Researcher: The target is a heavy-metal-associated domain-containing protein from Massilia, possibly just one domain of it, and the binder is an antibody Fv.

Target sequence: MIAKVDFEVIGEEKMHCGGCETRVRFSLGRMPGVQEVVASAKTQRIAVVITPELVTAEQILATLKIAGFEARILS

Starting design: VH: QVQLQESGPGLVKPSETLSLTCSISGVSIGSQYLSWIRQSPGKGLEWIGYIILLGLAVYNPSLKSRLTISVDTSKNQFSLKITSVTAADTAVYYCASESIRSEPGLEYWGQGTPVTVSS VL: EIVLTQSPATLSVSPGGRASLSCRASQSVDSLVSWYQQKPGQAPRLVIYGDSNRATDISPRFSGSRSGTDFNLTISRMQSGDFAVYFCQQFDYQSSTFGQGTKLEIK

Here is the predicted structure of the unmutated complex.
Amino acid sequence: MIAKVDFEVIGEEKMHCGGCETRVRFSLGRMPGVQEVVASAKTQRIAVVITPELVTAEQILATLKIAGFEARILS
Amino acid sequence: QVQLQESGPGLVKPSETLSLTCSISGVSIGSQYLSWIRQSPGKGLEWIGYIILLGLAVYNPSLKSRLTISVDTSKNQFSLKITSVTAADTAVYYCASESIRSEPGLEYWGQGTPVTVSS
Amino acid sequence: EIVLTQSPATLSVSPGGRASLSCRASQSVDSLVSWYQQKPGQAPRLVIYGDSNRATDISPRFSGSRSGTDFNLTISRMQSGDFAVYFCQQFDYQSSTFGQGTKLEIK
């Protein structure tokens, strides 16, 4: 099963450049169950394709926080 | 300062289970990808797998059916088990870690522990 | 599986010289490469990560770069402590492989 989950970075620490986008892609893409990550510093949006049996949106939020980004689930 | 140290038996009989533990200090275990790597003269460096604190593990596909990597947060440790070992599993075993916050690169390494599989 | 091929197998450089070590990936993917130095009897030590970022306490004499599937480590003004075996590693999100190593020795 595949699901899409969208996030918005809401804290003071924002993605400012392609380097931040790359760090987010690898921080999330290395989690089992994450299949695709698109991160945009322009929109502060992160779109993630997941296998929901393996990983949850809450686990992704927790990993983003460890990576230095506070975010919220959009849908 | 960050320190990783491997521990476990240095000699394992064929067909038995190799079991190693890595103790971590100086960094939050929850902030790290926690990896096992082994090195032998015939195969060089071989990535075994990693785990994150949430219990999500990724394994080298060639070894996956025999591997378990787990974490014990109360002891600040993570472990490796390889079942049904053969002489091919003889190697120096390293634990290593890298920050979830940064791009991939194993910044912290244990000293390595040699394991021999022999009757 | 991505295979990393390092070249040359052995590189001889005079002290003060410049070394260039190559690592080639067998296919193009969205991967990042790290480089490690290993001396006899020691664990590998991270020198470069994310293709070109120097690790903590690594001299600016070390630099990393990429062009497509070719990755390079350059060491300028070689010092005695730089002679070692160097390994590249790639991480393609949920898999990883190491190159076979390049031995950097005194000429």

Where is the site?

Modeller: It covers two helical stretches of the target, T22 to R30 and Q59 to A67, and nearby loops, including M31 to V34. Numbering runs sequentially along each chain, with no antibody scheme. All structures and binding effects here come from computation, and none from measurement.

Researcher: What does heavy-chain L54F do in CDR-H2?

Modeller: It is predicted to be advantageous, and this mutant becomes the best design so far. Both leucine and phenylalanine rest against target Q59. The broader ring may cover that helix better, though the unchanged contacts do not establish why it helps.

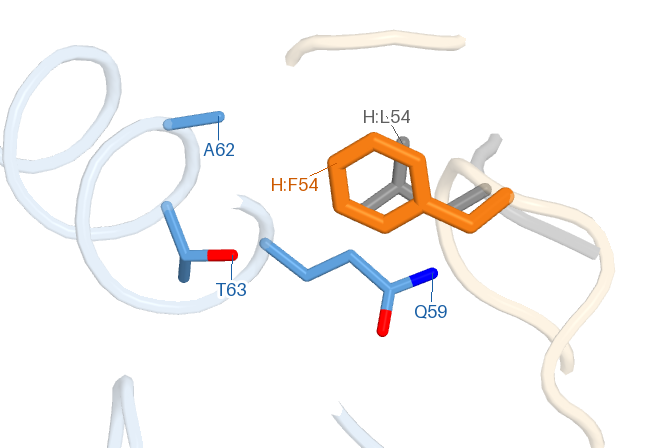
Heavy-chain L54F is shown with the old side chain gray, the new one orange, and target Q59, A62 and T63 blue. Here and below, any dashes link polar atoms that lie close in one sampled model; a bond that most other predictions lack is treated as absent in the text.

Researcher: And light-chain L32M in CDR-L1 with light-chain F91Y in CDR-L3?

Modeller: The pair is predicted to be damaging and is dropped. Light-chain position 32 still meets target F26, and position 91 target R30. However, light-chain Y93 stops leaning on target R25, and light-chain Q94 on target R30. The swaps may disturb their neighbours, but neither can be blamed alone.

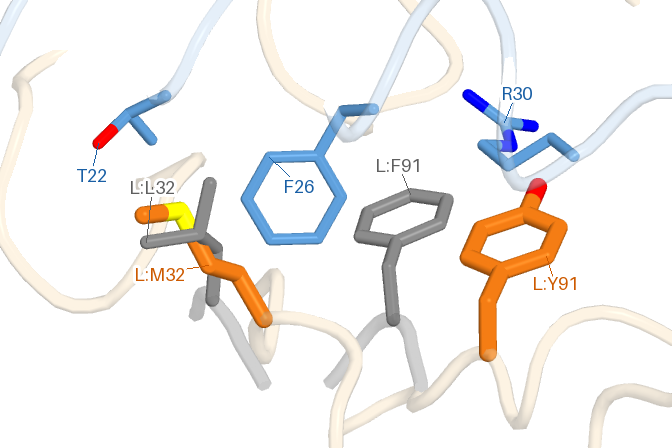
Light-chain L32M and F91Y appear beside target T22, F26 and R30.

Researcher: How does light-chain D30N fare in CDR-L1?

Modeller: It is predicted to be tolerated, with no gain, so aspartate stays. Neutral asparagine gives up the salt bridge to target R25 and only grazes target F26. Light-chain Y93 also loses its packing with R25. New contacts, from heavy-chain F54 to target A62 and heavy-chain E98 to target R30, may compensate.

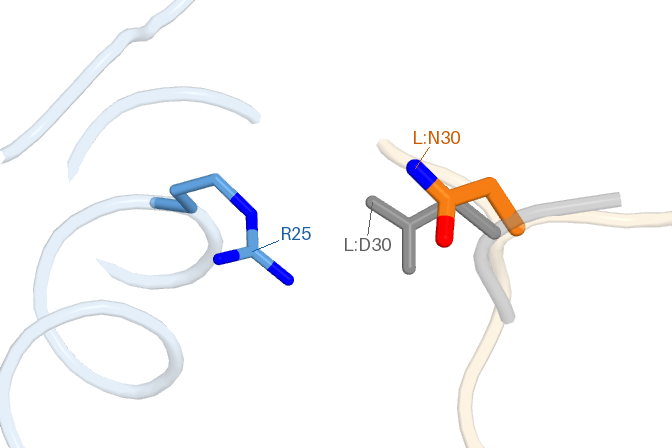
Light-chain D30N is drawn with target R25.

Researcher: What about heavy-chain F54I and A57T, both in CDR-H2?

Modeller: Together they are predicted to be damaging, and the best design so far stands. Where phenylalanine lies against target Q59, isoleucine only brushes Q59 and M31. Heavy-chain position 57 skims target P32 either way. Light-chain Q94 also loses its contact with target R30 and its hydrogen bond to target V34. Removing the ring is a plausible cause, though not an isolated one.

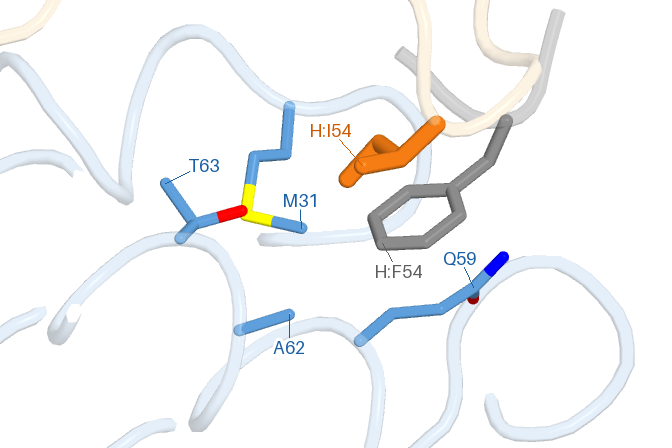
Heavy-chain F54I is shown near target M31, Q59, A62 and T63.

Researcher: What happens with heavy-chain P104D in CDR-H3?

Modeller: This swap is predicted to be severely damaging and is discarded. Proline sits against target F26 and R30, whereas the mutant cannot be placed reliably, leaving its contacts unknown. Aspartate probably suits the aromatic surface poorly, and the loop may need proline's rigidity.

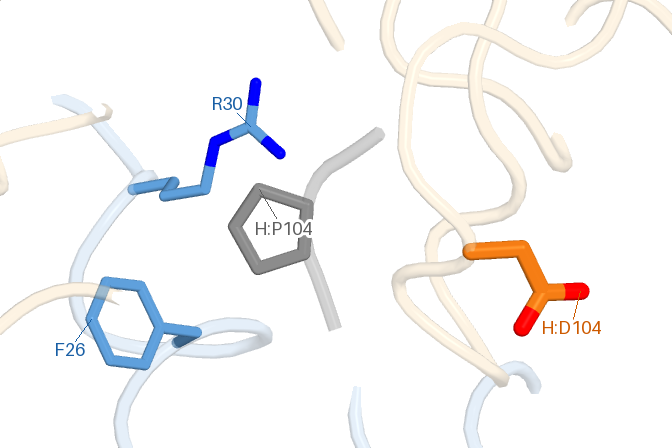
Heavy-chain P104D is laid onto the earlier design's pose beside target F26 and R30.

Researcher: And heavy-chain R101K in CDR-H3, combined with light-chain L32T?

Modeller: That mutant is predicted to be damaging, so neither swap is kept. Lysine retains the contact with target A67 and adds a backbone hydrogen bond to target R23, while threonine still meets target F26. But light-chain Y93 loses its hydrogen bond to target R25 and its packing against R25 and F26. That may be the cost, whichever swap causes it.

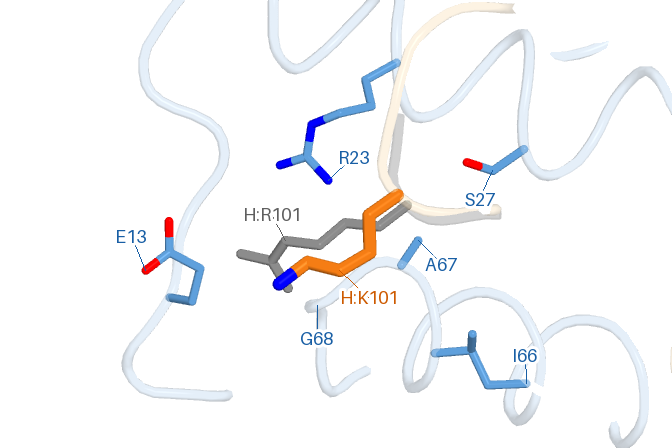
Heavy-chain R101K appears among target E13, R23, S27, I66, A67 and G68.

Researcher: How about heavy-chain I100L in CDR-H3?

Modeller: Leucine is predicted to be tolerated, about level with isoleucine, which stays. It preserves the backbone hydrogen bond to target S27 and the contact with I66, and also reaches A67, while light-chain L32 picks up target T22. Either aliphatic shape seems to suit this nonpolar patch.

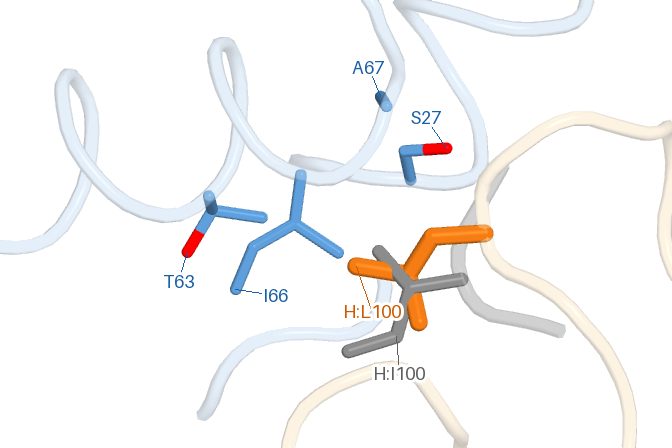
Heavy-chain I100L is drawn with target S27, T63, I66 and A67.

Researcher: What does heavy-chain E103W do in the same loop?

Modeller: It is predicted to be tolerated, making little difference, and is not adopted. Glutamate lies against target R23. Tryptophan spreads over target G19, T22 and R23 and hydrogen-bonds to the G19 backbone. The contacts do not explain why this wider reach brings no benefit.

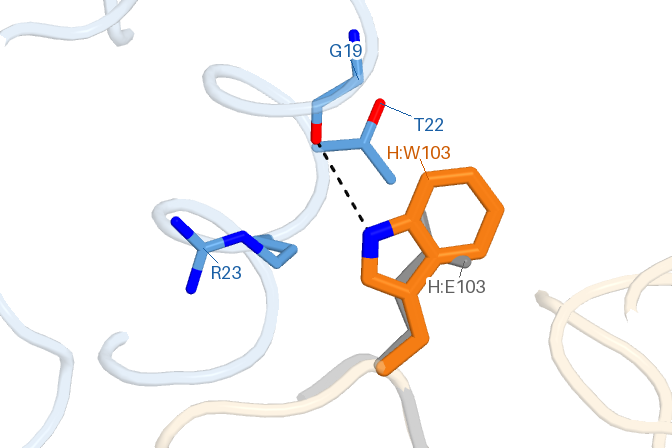
Heavy-chain E103W is shown beside target G19, T22 and R23.

Researcher: And light-chain D30W with light-chain Q94Y in CDR-L3?

Modeller: The combination is predicted to be damaging and is set aside. Tryptophan trades the salt bridge to target R25 for contact with F26 and G29. Glutamine's hydrogen bonds to the backbone of target G29, M31 and V34 vanish, with tyrosine only skimming P32 to Q35. Light-chain Y93 also loses its hold on target R25 and F26. Aromatic bulk seems a poor substitute for these polar links.

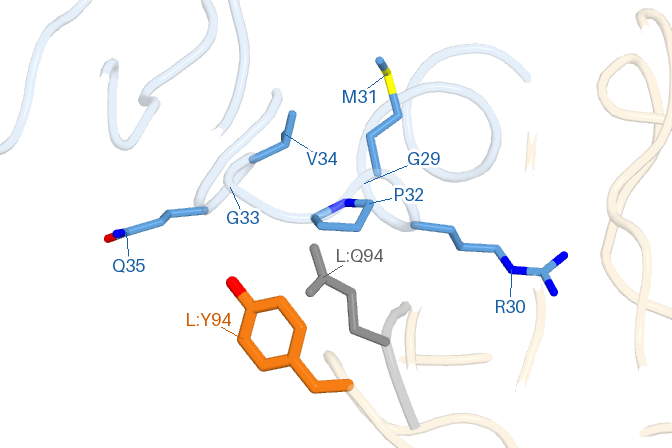
Light-chain Q94Y appears along target residues G29 to Q35.

Researcher: What comes of heavy-chain E98H in CDR-H3?

Modeller: It is predicted to be highly damaging, so glutamate remains. Glutamate forms a salt bridge with target R30, an arginine surrounded by both binder chains. No trustworthy arrangement emerges for the mutant, but a mostly neutral histidine would presumably leave that charge without a partner.

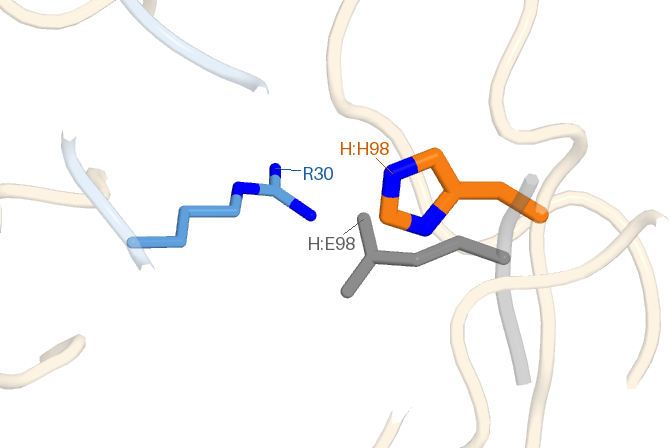
Heavy-chain E98H is drawn with target R30.

Researcher: What about heavy-chain Y50Q in CDR-H2 with heavy-chain S102Y in CDR-H3?

Modeller: This pair is predicted to be strongly damaging and is not kept. Heavy-chain Y50 lies against target R30 and hydrogen-bonds to its backbone; glutamine still bonds to R30 but lacks the packing. Heavy-chain position 102 stays at the fringe of target R23. Light-chain Y93 and Q94 lose contacts too, including Q94's bond to target V34. The missing ring is the likelier cause, though the swaps are not separated.

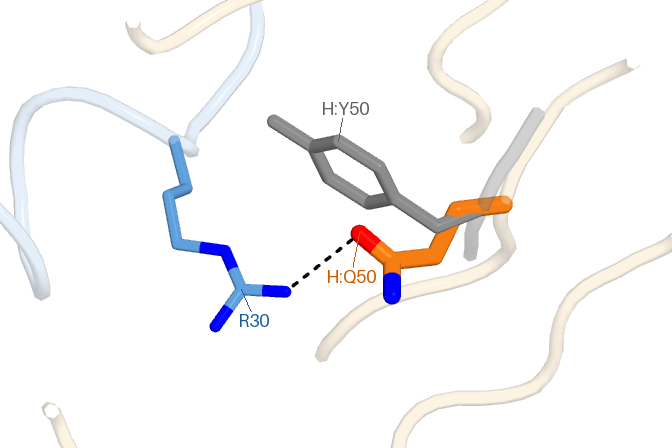
Heavy-chain Y50Q is shown next to target R30.

Researcher: And light-chain Q94I by itself?

Modeller: Isoleucine is predicted to be severely damaging, and glutamine stays. The amide bonds to the backbone of target G29, M31 and V34, and the residue also meets R30, whereas isoleucine holds no lasting contact with the target. Its side chain cannot form hydrogen bonds, which suggests this stretch of backbone needs a well-placed polar partner.

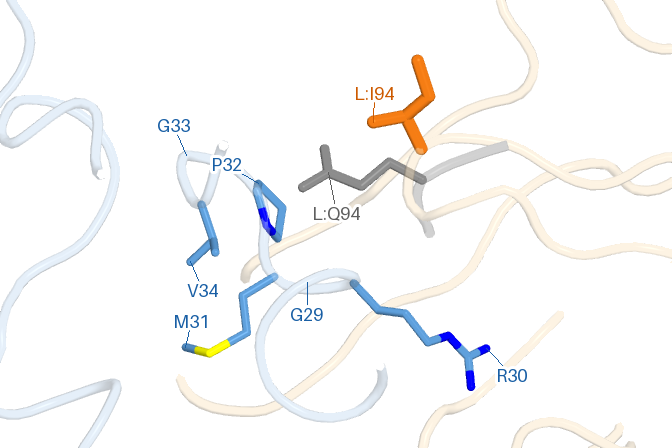
Light-chain Q94I appears beside target residues G29 to V34.

Researcher: How does heavy-chain L56R fare in CDR-H2?

Modeller: The swap is predicted to be tolerated, leaving things much as they are, and is not carried forward. Leucine rests on target P32, while arginine reaches the target's L54 instead. One loop contact apparently stands in for the other.

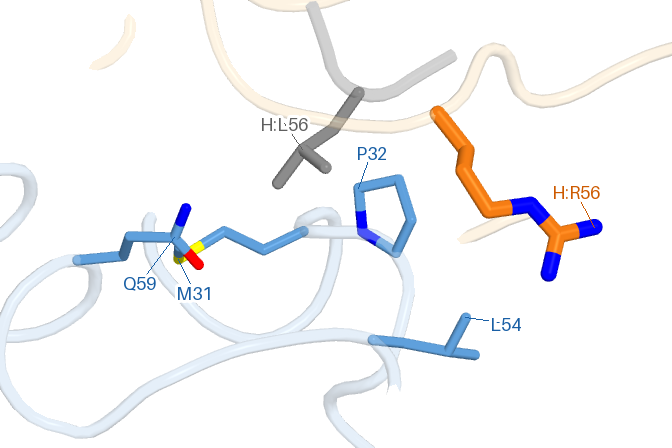
Heavy-chain L56R is drawn with target M31, P32, L54 and Q59.

Researcher: What happens with heavy-chain E103L?

Modeller: It is predicted to be advantageous and joins heavy-chain L54F in the best design so far. Leucine keeps the contact with target R23 and adds T22, while heavy-chain F54 gains target A62. A compact nonpolar side chain may fit the carbon portions of T22 and R23. Since tryptophan also reaches both without benefit, shape probably matters more than coverage.

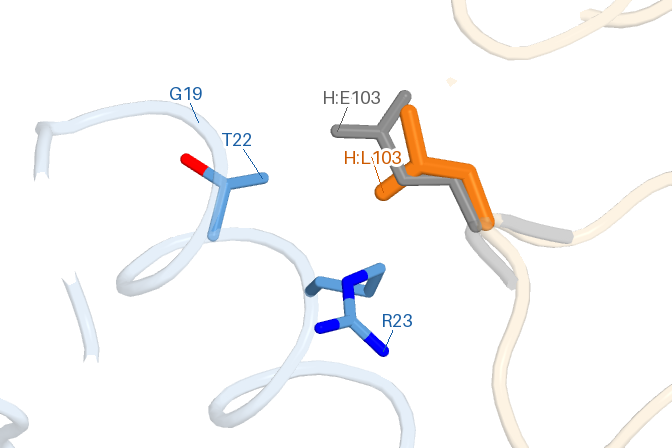
Heavy-chain E103L is shown near target G19, T22 and R23.

Researcher: And heavy-chain P104D together with light-chain Q94Y?

Modeller: Against the new best design so far, this mutant is predicted to be very damaging, and it is dropped. Aspartate loses proline's contacts with target F26 and R30 and finds no stable replacement. Tyrosine meets target P32 and V34 and bonds to the V34 backbone, but lacks glutamine's bonds to G29 and M31. Light-chain Y93 also lets go of target R25. The result is consistent with that of heavy-chain P104D alone.

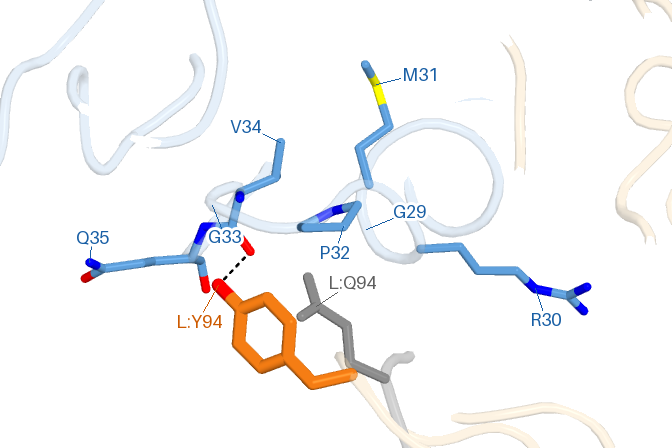
Light-chain Q94Y is drawn against target residues G29 to Q35.

Researcher: What does heavy-chain S102R do?

Modeller: It is predicted to be tolerated, with essentially no effect, so serine stays. Neither residue engages the target consistently, which probably explains why a large, charged side chain is accommodated here.

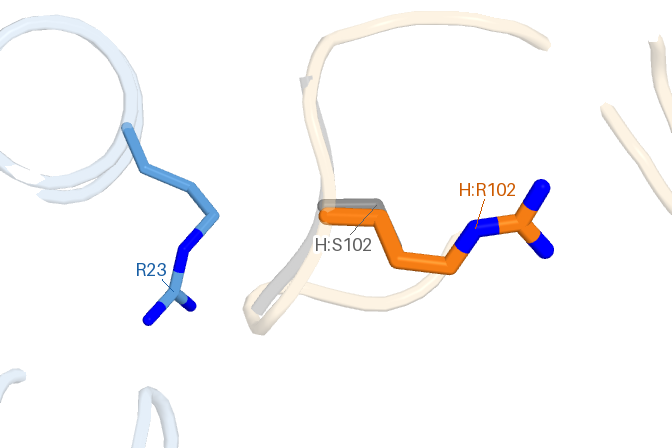
Heavy-chain S102R appears with target R23.

Researcher: How about heavy-chain Y33F in CDR-H1 with heavy-chain A57T?

Modeller: The pair is predicted to be advantageous, and both swaps enter the best design so far. Phenylalanine keeps a ring against target R30 while giving up tyrosine's hydrogen bond to the target S27 backbone. Threonine, like alanine, only grazes target P32. Heavy-chain L53 gains contact with target I66, and light-chain Q94 loses its packing with R30. The binder may settle slightly differently, but neither swap can take the credit alone.

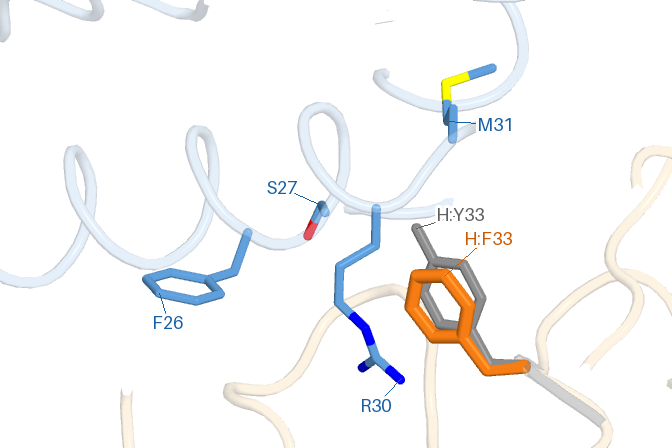
Heavy-chain Y33F is shown with target F26, S27, R30 and M31.

Researcher: And heavy-chain S31T in CDR-H1 with heavy-chain E98D?

Modeller: They are predicted to be tolerated, with no net change, and are not adopted. Threonine turns a glancing contact with target I66 into a fuller one, and heavy-chain F33 gains target S27. Aspartate preserves the salt bridge to target R30. Set beside the histidine mutant, this suggests that charge matters more than length at heavy-chain position 98.

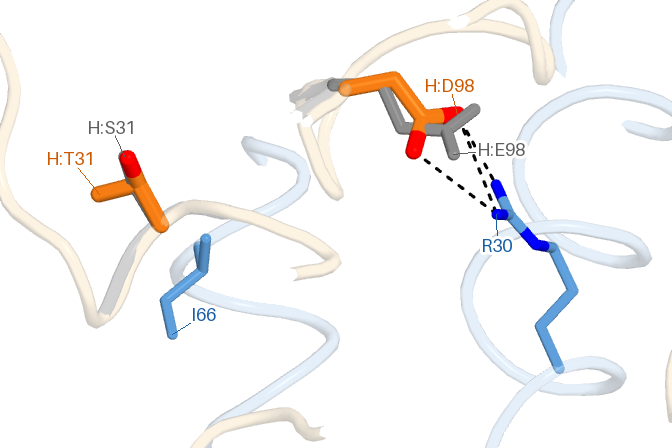
Heavy-chain E98D and S31T are drawn with target R30 and I66.

Researcher: Which design is best overall?

Modeller: The one carrying heavy-chain Y33F, L54F, A57T and E103L, with the light chain unchanged. It is predicted to be far better than the start, and its interface is modelled with confidence.

Final design: VH: QVQLQESGPGLVKPSETLSLTCSISGVSIGSQFLSWIRQSPGKGLEWIGYIILFGLTVYNPSLKSRLTISVDTSKNQFSLKITSVTAADTAVYYCASESIRSLPGLEYWGQGTPVTVSS VL: EIVLTQSPATLSVSPGGRASLSCRASQSVDSLVSWYQQKPGQAPRLVIYGDSNRATDISPRFSGSRSGTDFNLTISRMQSGDFAVYFCQQFDYQSSTFGQGTKLEIK

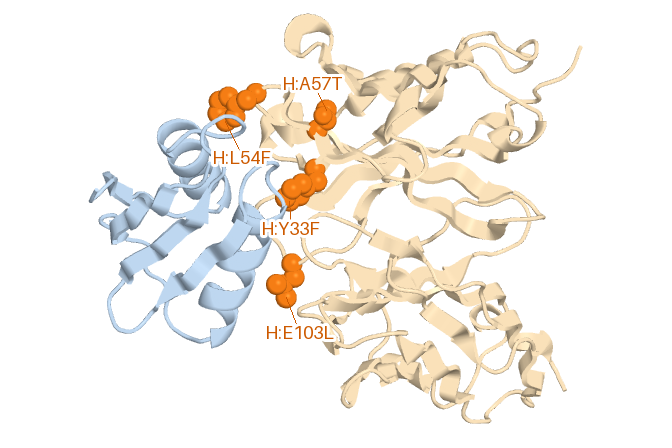
The whole final complex shows the target in pale blue and the binder in pale orange, with side chains that differ from the start as orange spheres.

Researcher: So what does this target want from a binder?

Modeller: The predictions favor surrounding target R30 with an acid at heavy-chain 98, proline at heavy-chain 104, and aromatic rings at heavy-chain 33 and 50 and light-chain 91. They also favor light-chain Q94 bonding to the backbone of target G29, M31 and V34, with light-chain Y93 holding target R25 and F26.

Around that core, they favor phenylalanine at heavy-chain 54 against target Q59 and A62, leucine at heavy-chain 103 against target T22 and R23, and isoleucine or leucine at heavy-chain 100 against target I66. Heavy-chain 56 and 102 accept arginine, and light-chain 30 can do without its charge.

The changes to avoid, by these predictions, are removing the acid at heavy-chain 98, putting aspartate at heavy-chain 104, and replacing the amide at light-chain 94 with a nonpolar or, less certainly, aromatic side chain. Paired swaps also argue for caution at heavy-chain 50 and light-chain 32.